Engineer: The target is a DUF7668 domain-containing protein from Sphingomonas: MTPDAIEKVVFRLLEALADGEYATAIRKCSNSRLTADDLDRTISIYGRTIIKPPLHLFEHLDCVAIQGRADPAWSVRAPLWTLEEGRSDLTLELTVTEVNRSLFTEIDDLKVM

The starting nanobody, numbered sequentially along its chain: QVQLVESGGGLVQSGDSLRLSCTASGRISDLLRVGWYRQAPGKRRELVADIMRTGSINYADSVKGRFTISRDNTKDTVYLQMNSLKPEDTAVYYCNAVTLSRLEMYWGKGTQVTVSS

Co-folded model of the target and the binder:
């Protein structure tokens, strides 16, 4: 289990989203089911001000190990953060896979939980 | 498809109060966000107030302290209590909703509020 590594990946993704750097967020991932335009549209319609996450991010993540995989993998749900709400119900869903000590991240969805 | 029906607009004098209502065709507890916008003649439509499913509320600076948004989930209705009305508040007021699923935006037909001096 690499909780620090997962936290760092998620923090950098959420930081990019808070900065409106959607293409950068996609580039930080090995794969994505969403485009930069998908991220932009979802955040714009949500209608709150996305801010950078807190430094102790891991305690706010829902990380579940995926069973039956050849490589260790986790399903990660990460709430976004807003100026108006703090922790948001707008949630980034990721799959993180560890292959030979490297993390491979896929963006699965951005939706309200 | 969400239908939104506004009521409560009218002609009032400066300093008066009005309460606007917006009734949704579905359950408002299942919507992500409901709120009020207004558009005065020759101006762009602007946010007045909205309320998120989570309870987070936003107000435009021009109405803070005078207007209060609230909701009654049992009646599927959102209210805008407008106190200390000014001529500058004269506008068509529109109810707006964003669905939780698919994040689709819907608008009511609007209700006229006119504040005379």
């Amino acid at each position: 289990m690499t909780p620090d590594a997962i936290e760092k990946v998620v923090f950098r993704l959420l930081e990019a989203l808070a900065d409106g750097e959607y293409a950068t967020a996609i580039r930080k991932c090995s794969n994505s089911r969403l485009t930069a335009d998908d991220l932009d549209r979802t955040i714009s319609i949500y209608g709150r001000t996305i801010i950078k996450p807190p430094l102790h991010l891991f305690e706010h993540l829902d990380c579940v190990a995926i069973q039956g995989r050849a490589d260790p993998a986790w399903s990660v749900r990460a709430p976004l953060w807003t100026l108006e709400e703090g922790r948001s119900d707008l949630t980034l869903e990721l799959t993180v896979t560890e292959v030979n000590r490297s993390l491979f991240t896929e963006i699965d969805d951005l939706k309200v939980m | 498809q969400v239908q939104l029906v506004e009521s409560g607009g009218g002609l009032v004098q400066s300093g008066d109060s009005l309460r606007l209502s917006c009734t949704a065709s579905g359950r408002i507890s299942d919507l992500l966000r409901v709120g009020w916008y207004r558009q005065a003649p020759g101006k762009r439509r602007e946010l007045v107030a909205d309320i998120m499913r989570t309870g987070s509320i936003n107000y435009a600076d021009s109405v803070k302290g005078r207007f209060t948004i609230s909701r009654d989930n049992t009646k599927d209705t959102v209210y805008l209590q407008m106190n200390s009305l000014k001529p500058e508040d004269t506008a068509v007021y529109y109810c707006n909703a964003v669905t939780l699923s698919r994040l689709e935006m819907y608008w009511g037909k609007g209700t006229q509020v006119t504040v005379s001096s």

Analyst: All structures and binding effects discussed here are computed rather than measured.

Engineer: What does S56→G + M105→Q do to the nanobody?

Analyst: Predicted affinity is higher, and this mutant becomes the incumbent. In CDR2, S56 hydrogen-bonds to target R48 and rests against target E85, whereas glycine only grazes them. Neither residue at CDR3 position 105 holds a steady contact. Binder T54 also loses its hydrogen bond to target E85, and binder L103 leaves target T42, so the contacts don't explain the gain.

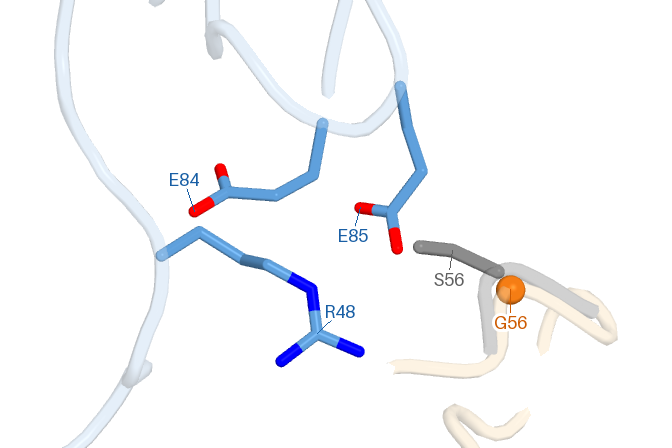
S56→G beside target R48, E84 and E85, with the old side chain gray, the new one orange and target residues blue. Here and below, any dashes link polar atoms that lie close in one sampled model; a bond that most other predictions lack is treated as absent in the text.

Engineer: How about R33→F + G56→E?

Analyst: The modelled interaction gets much weaker, with no reliable binding pose. In CDR1, R33 hydrogen-bonds to the backbone of the target's helical residues I45 and Y46, which a phenylalanine side chain cannot do. Glutamate at 56 would also bring negative charge near target E85. Either could contribute.

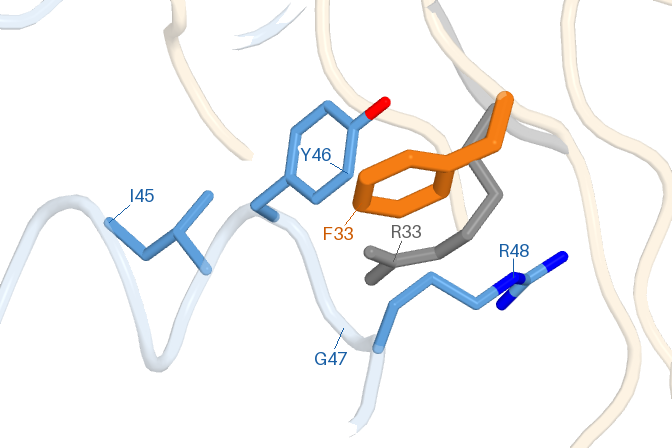
R33→F laid onto the earlier design's pose, with target I45, Y46, G47 and R48.

Engineer: And S101→P on its own?

Analyst: Predicted affinity increases, and the proline is carried forward. Neither residue at this CDR3 position touches the target steadily, but nearby binder L103 regains its contact with target T42. Proline restricts the backbone, so it may help by holding the loop in a useful shape.

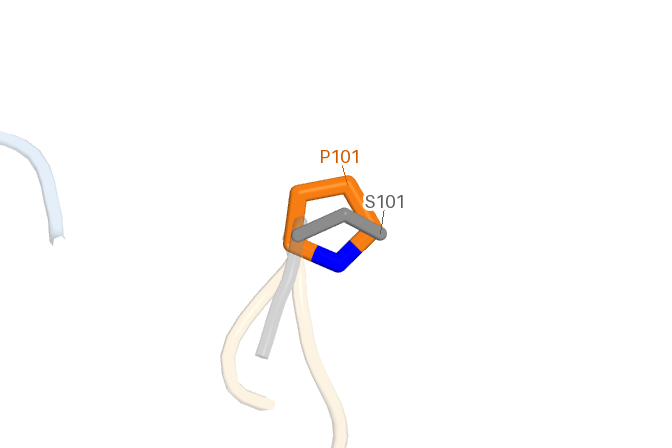
S101→P, with no target residue close enough to be drawn.

Engineer: What happens with R33→K + L100→P?

Analyst: The pair is predicted to be beneficial and joins the incumbent. K33 keeps the backbone hydrogen bonds to target I45 and Y46, though it lies near the positive target R48. P100 gives up most of leucine's contact with target V112, but its neighbors engage the target strand. Binder P101 now lies against K111 and forms a backbone-to-backbone hydrogen bond with V112, and binder R102 makes a salt bridge to D109. A better-seated CDR3 is a plausible cause, though neither edit is isolated.

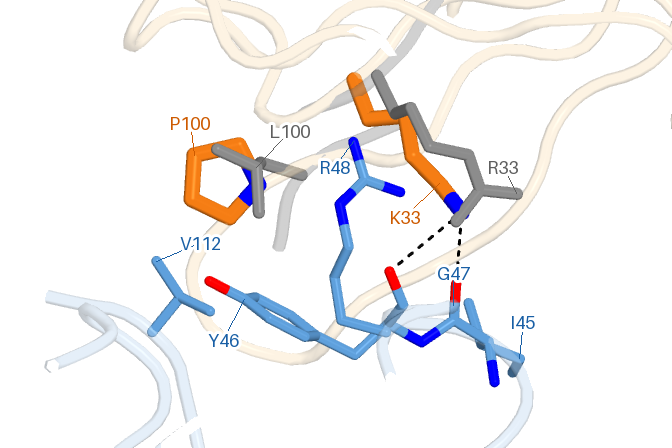
R33→K + L100→P with target I45, Y46, G47, R48 and V112.

Engineer: Where does L32→M + P101→S leave us?

Analyst: Predicted affinity is lower, so the incumbent stays. In CDR1, methionine covers target Y46 and V112 as leucine does. Serine at 101 only brushes target K111 and V112, without the backbone hydrogen bond, which makes it the likelier cause.

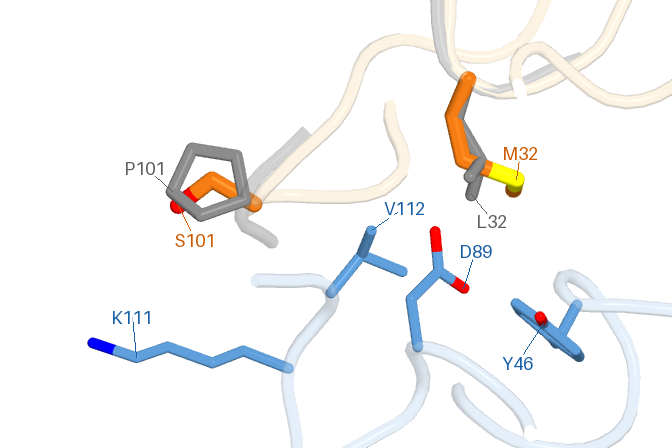
L32→M + P101→S near target Y46, D89, K111 and V112.

Engineer: What about G56→Y + P101→D?

Analyst: This mutant is predicted to be very harmful. Y56 leans on target E84 and E85 but lacks the backbone hydrogen bond that G56 makes to target R48 in the incumbent. D101 loses hold of the strand. Binder R53, R102 and L103 also lose contacts with target M113, D109 and I45 respectively, suggesting a disturbance well beyond the edited sites.

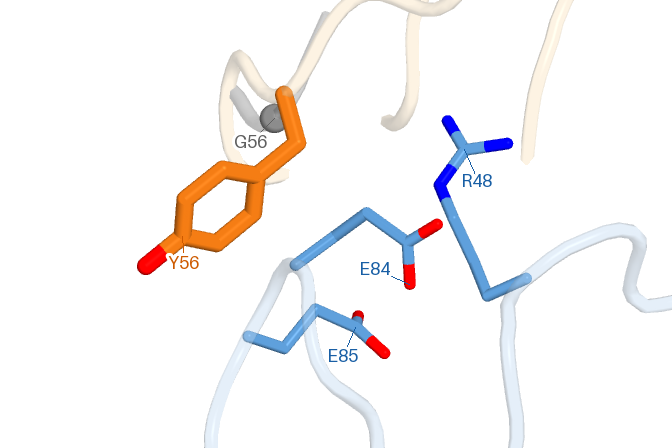
G56→Y beside target R48, E84 and E85.

Engineer: Suppose we take K33→R + P101→S, both starting residues.

Analyst: Predicted affinity decreases sharply. Arginine makes the same backbone hydrogen bonds to target I45 and Y46, but S101 has no lasting contact. Binder R102 loses its salt bridge to target D109, binder R53 its bond to target M113, and binder L103 its contact with target Y46. Losing the proline probably loosens CDR3, although the arginine may share the blame.

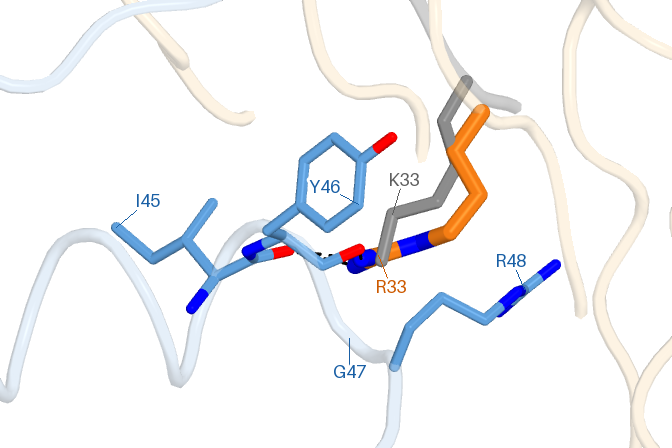
K33→R with target I45, Y46, G47 and R48.

Engineer: How does P100→F + Q105→R fare?

Analyst: The modelled interaction is far weaker. F100 makes fuller contact with target V112, yet binder P101 and R102 lose their grip on the strand. R105 merely skims target S44 and I45, where glutamine sits against I45. A bulky ring at 100 may displace its neighbors, but the two effects can't be separated.

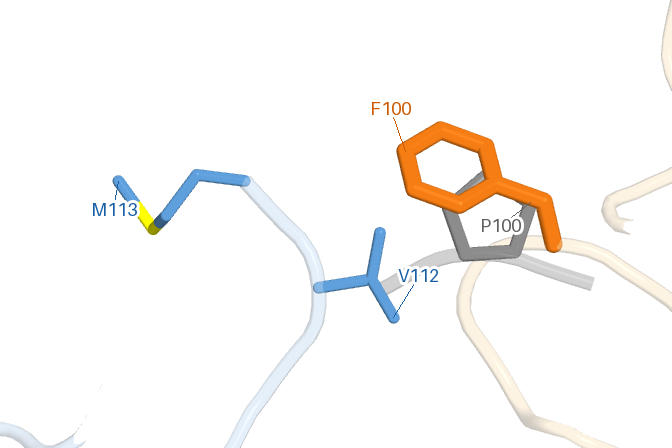
P100→F beside target V112 and M113.

Engineer: And P100→S alone?

Analyst: It is predicted to be roughly neutral, and the incumbent keeps proline. Serine sits against target V112, while binder R53 loses its salt bridge to target D89 and its hydrogen bond to the M113 backbone. The contacts don't explain the even result, but position 100 appears not to require proline.

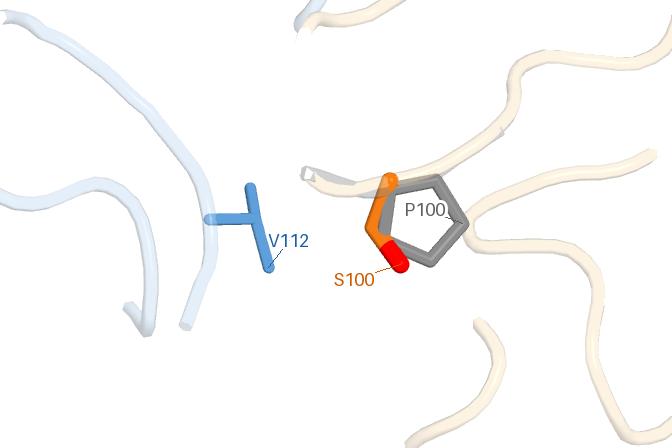
P100→S next to target V112.

Engineer: What comes of I57→L + P101→D + L103→Y?

Analyst: Predicted affinity is much lower, and the mutant has no dependable placement on the target. In CDR2, I57 is only at the fringe of target R48 and E85. The other edits remove the proline on the strand and the leucine nestled among target T42, I45, Y46 and V112. Tyrosine may be too large for that mostly hydrophobic site.

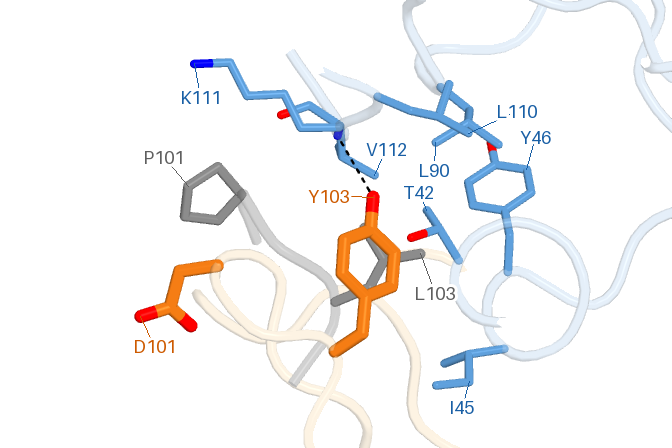
L103→Y + P101→D with target T42, I45, Y46, L90, L110, K111 and V112.

Engineer: What is the effect of N58→K + L103→M?

Analyst: The modelled interaction gets weaker. In CDR2, N58 hardly reaches the target loop, whereas lysine hydrogen-bonds to its G47 backbone, lies along R48 and forms a salt bridge with E84. M103 keeps leucine's partners. The contacts alone don't account for the loss, though a positive charge beside target R48 or methionine's greater flexibility might.

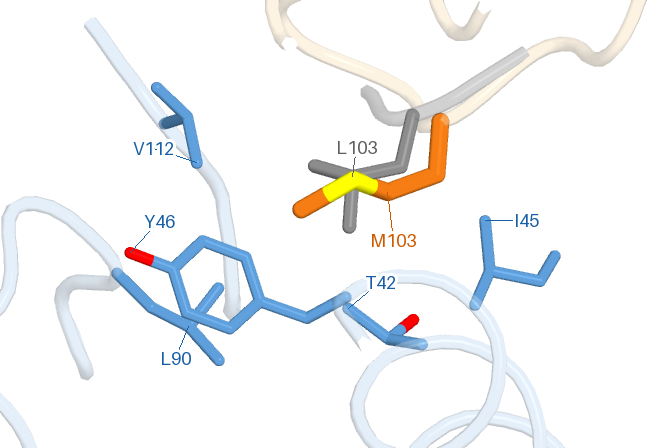
L103→M among target T42, I45, Y46, L90 and V112.

Engineer: Consider D50→Y + R53→Y + G56→Q.

Analyst: Together they are predicted to be strongly deleterious, and the binding pose becomes uncertain. These CDR2 edits remove the salt bridges from binder D50 to target R48 and from binder R53 to target D89. They also replace the glycine whose backbone bonds to R48. Lost charge pairing is a reasonable explanation, with no single edit implicated.

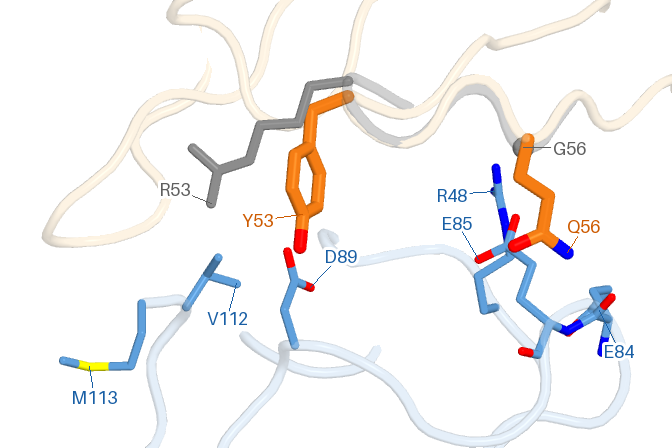
R53→Y + G56→Q laid onto the earlier design's pose, with target R48, E84, E85, D89, V112 and M113.

Engineer: What does L32→F + M52→R + N58→D give?

Analyst: Predicted affinity is higher, making this the new incumbent. F32 covers target Y46 and V112 with a larger hydrophobic surface. In CDR2, R52 adds a hydrogen bond to the target's Y46 backbone and lies along its R48 despite their like charges. D58 takes over the salt bridge to R48 from binder D50, perhaps offsetting that repulsion. Binder K33 loses its bond to Y46, while binder R102 and L103 gain backbone hydrogen bonds to target R41. The credit belongs to the set.

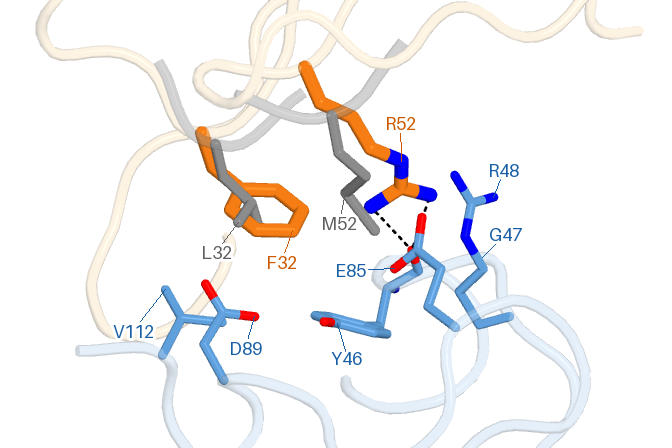
M52→R + L32→F with target Y46, G47, R48, E85, D89 and V112.

Engineer: How about R52→Y + R53→N?

Analyst: Predicted affinity decreases steeply. Y52 still lies against target R48 but loses the hydrogen bond to the target's Y46 backbone. N53, short and uncharged, loses the salt bridge to target D89 and finds no other partner. Relieving the repulsion at R48 apparently doesn't make up for these losses.

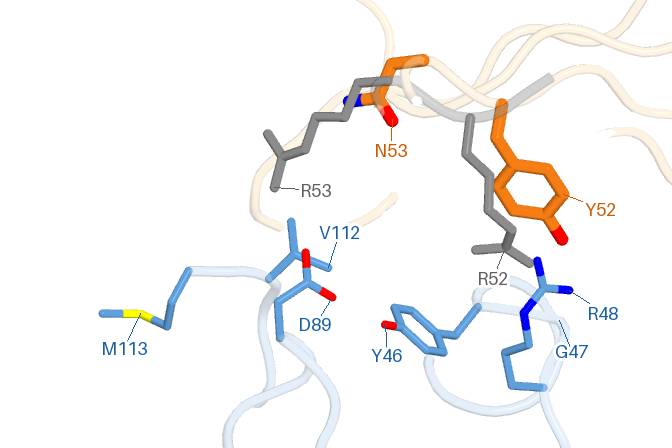
R52→Y + R53→N near target Y46, G47, R48, D89, V112 and M113.

Engineer: And R52→W + P100→L + E104→R?

Analyst: That combination is predicted to be highly harmful. W52 rests on target Y46 and R48 without arginine's hydrogen bond, although binder K33 regains its own bond to Y46. L100 contacts target V112, while R104 loses glutamate's faint contact with target R41, possibly through repulsion. Binder R53 lets go of target D89, and binder R102 and L103 lose their backbone bonds to R41. Added hydrophobic contact seems a poor trade for these polar ones.

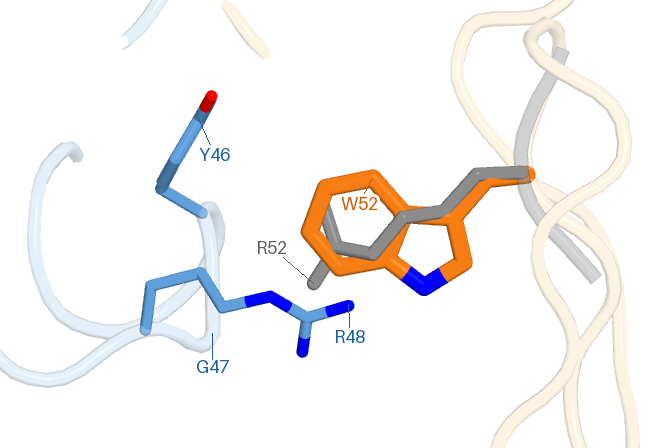
R52→W beside target Y46, G47 and R48.

Engineer: What happens with D58→Y + P101→S?

Analyst: The modelled interaction gets much weaker, and no trustworthy pose emerges. Tyrosine cannot replace aspartate's salt bridge to target R48, and serine removes the proline that sits against target K111. The two edits may undermine CDR2 and CDR3 at once.

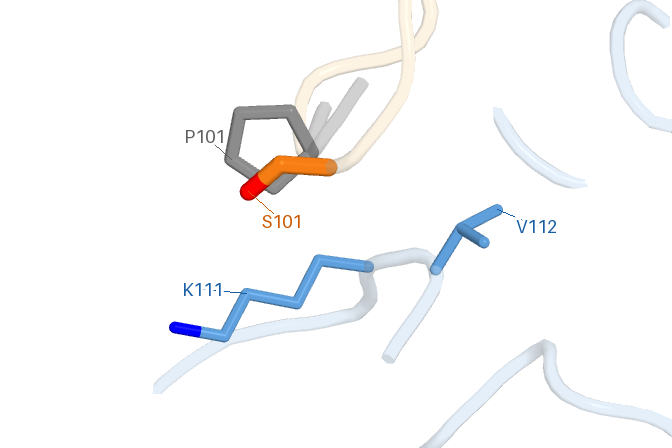
P101→S beside target K111 and V112.

Engineer: What about P101→T by itself?

Analyst: Predicted affinity is far lower. Threonine keeps the backbone hydrogen bond to target V112 but loses the contact with target K111. The bonds from binder R102 and L103 to target R41 also disappear, as does binder R53's salt bridge to target D89. Since this edit stands alone, it suggests that proline's ring supports the wider interface in a way the hydrogen bond cannot.

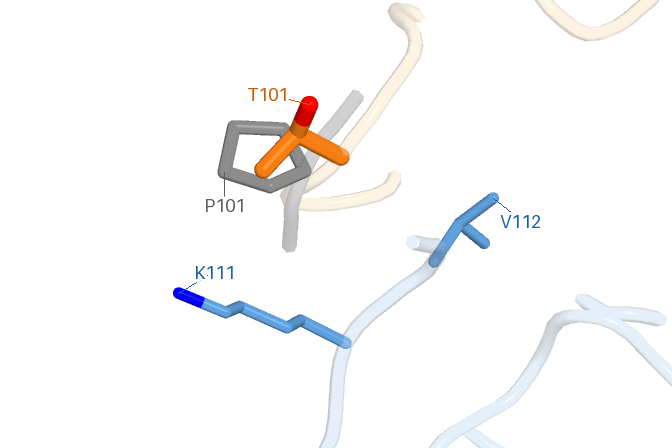
P101→T with target K111 and V112.

Engineer: How does K33→F + R52→D + V98→F do?

Analyst: It is predicted to be severely deleterious, with no well-defined complex. The edits remove the side chains that donate hydrogen bonds to the target's I45 and Y46 backbone. In CDR3, V98 sits against I45, as does binder K33, so two phenylalanines may also crowd that spot.

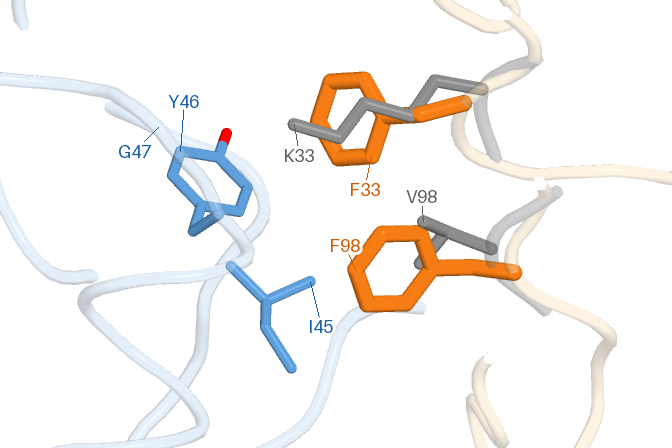
K33→F + V98→F laid onto the earlier design's pose, with target I45, Y46 and G47.

Engineer: And F32→Y + L103→I + Q105→R?

Analyst: Predicted affinity decreases greatly, and the pose cannot be assigned with confidence. Tyrosine adds a hydroxyl to the ring covering target Y46 and V112. Isoleucine branches closer to the backbone than the leucine facing target T42, I45, Y46 and V112, and arginine adds charge by I45. This patch may be sensitive to both shape and polarity, but the cause is unresolved.

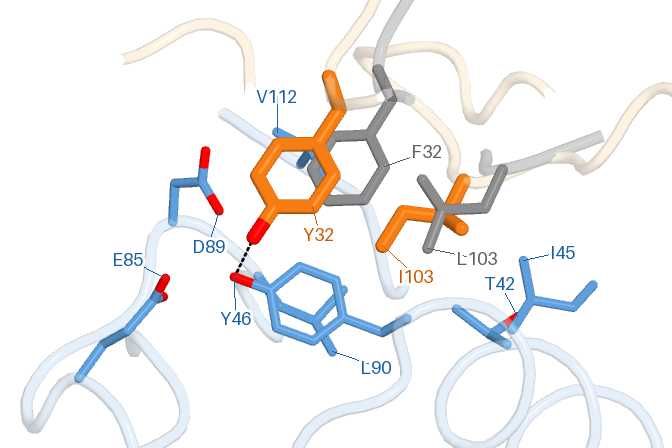
L103→I + F32→Y with target T42, I45, Y46, E85, D89, L90 and V112.

Engineer: Which design is best overall?

Analyst: The incumbent carrying L32→F + R33→K + M52→R + S56→G + N58→D + L100→P + S101→P + M105→Q. Its predicted affinity is far higher than the starting design's, and its interface is confidently modelled.

Its sequence is: QVQLVESGGGLVQSGDSLRLSCTASGRISDLFKVGWYRQAPGKRRELVADIRRTGGIDYADSVKGRFTISRDNTKDTVYLQMNSLKPEDTAVYYCNAVTPPRLEQYWGKGTQVTVSS

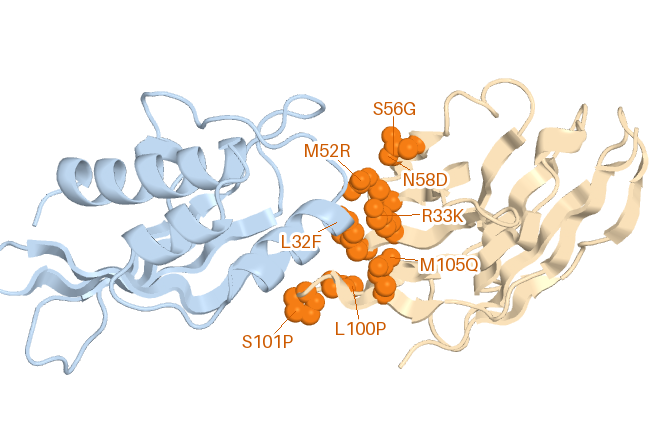
The whole final complex, with the target pale blue, the binder pale orange and the side chains that differ from the start as orange spheres.

Engineer: What does this target want from a binder?

Analyst: The predictions favor hydrophobic cover over target T42, I45, Y46 and V112, supplied by binder L103 and F32, with V98 and Q105 flanking I45. They most clearly favor proline at binder 101, against target K111 and bonded to the V112 backbone. From there, binder R102 reaches target D109, and the CDR3 backbone bonds to target R41.

Around that core, they favor long hydrogen-bond donors at binder 33 and 52 for the target's I45 and Y46 backbone, a positive residue at 53 for target D89, and an acid at 58 for target R48. Glycine is retained at 56, and either proline or serine suits 100.

Above all, the predictions argue against replacing P101. They also disfavor mutants with aromatics at binder 33, 52 or 53, larger residues at 56, substitutes for L103, or arginine at 105, though those edits all come in combinations and their individual costs are uncertain.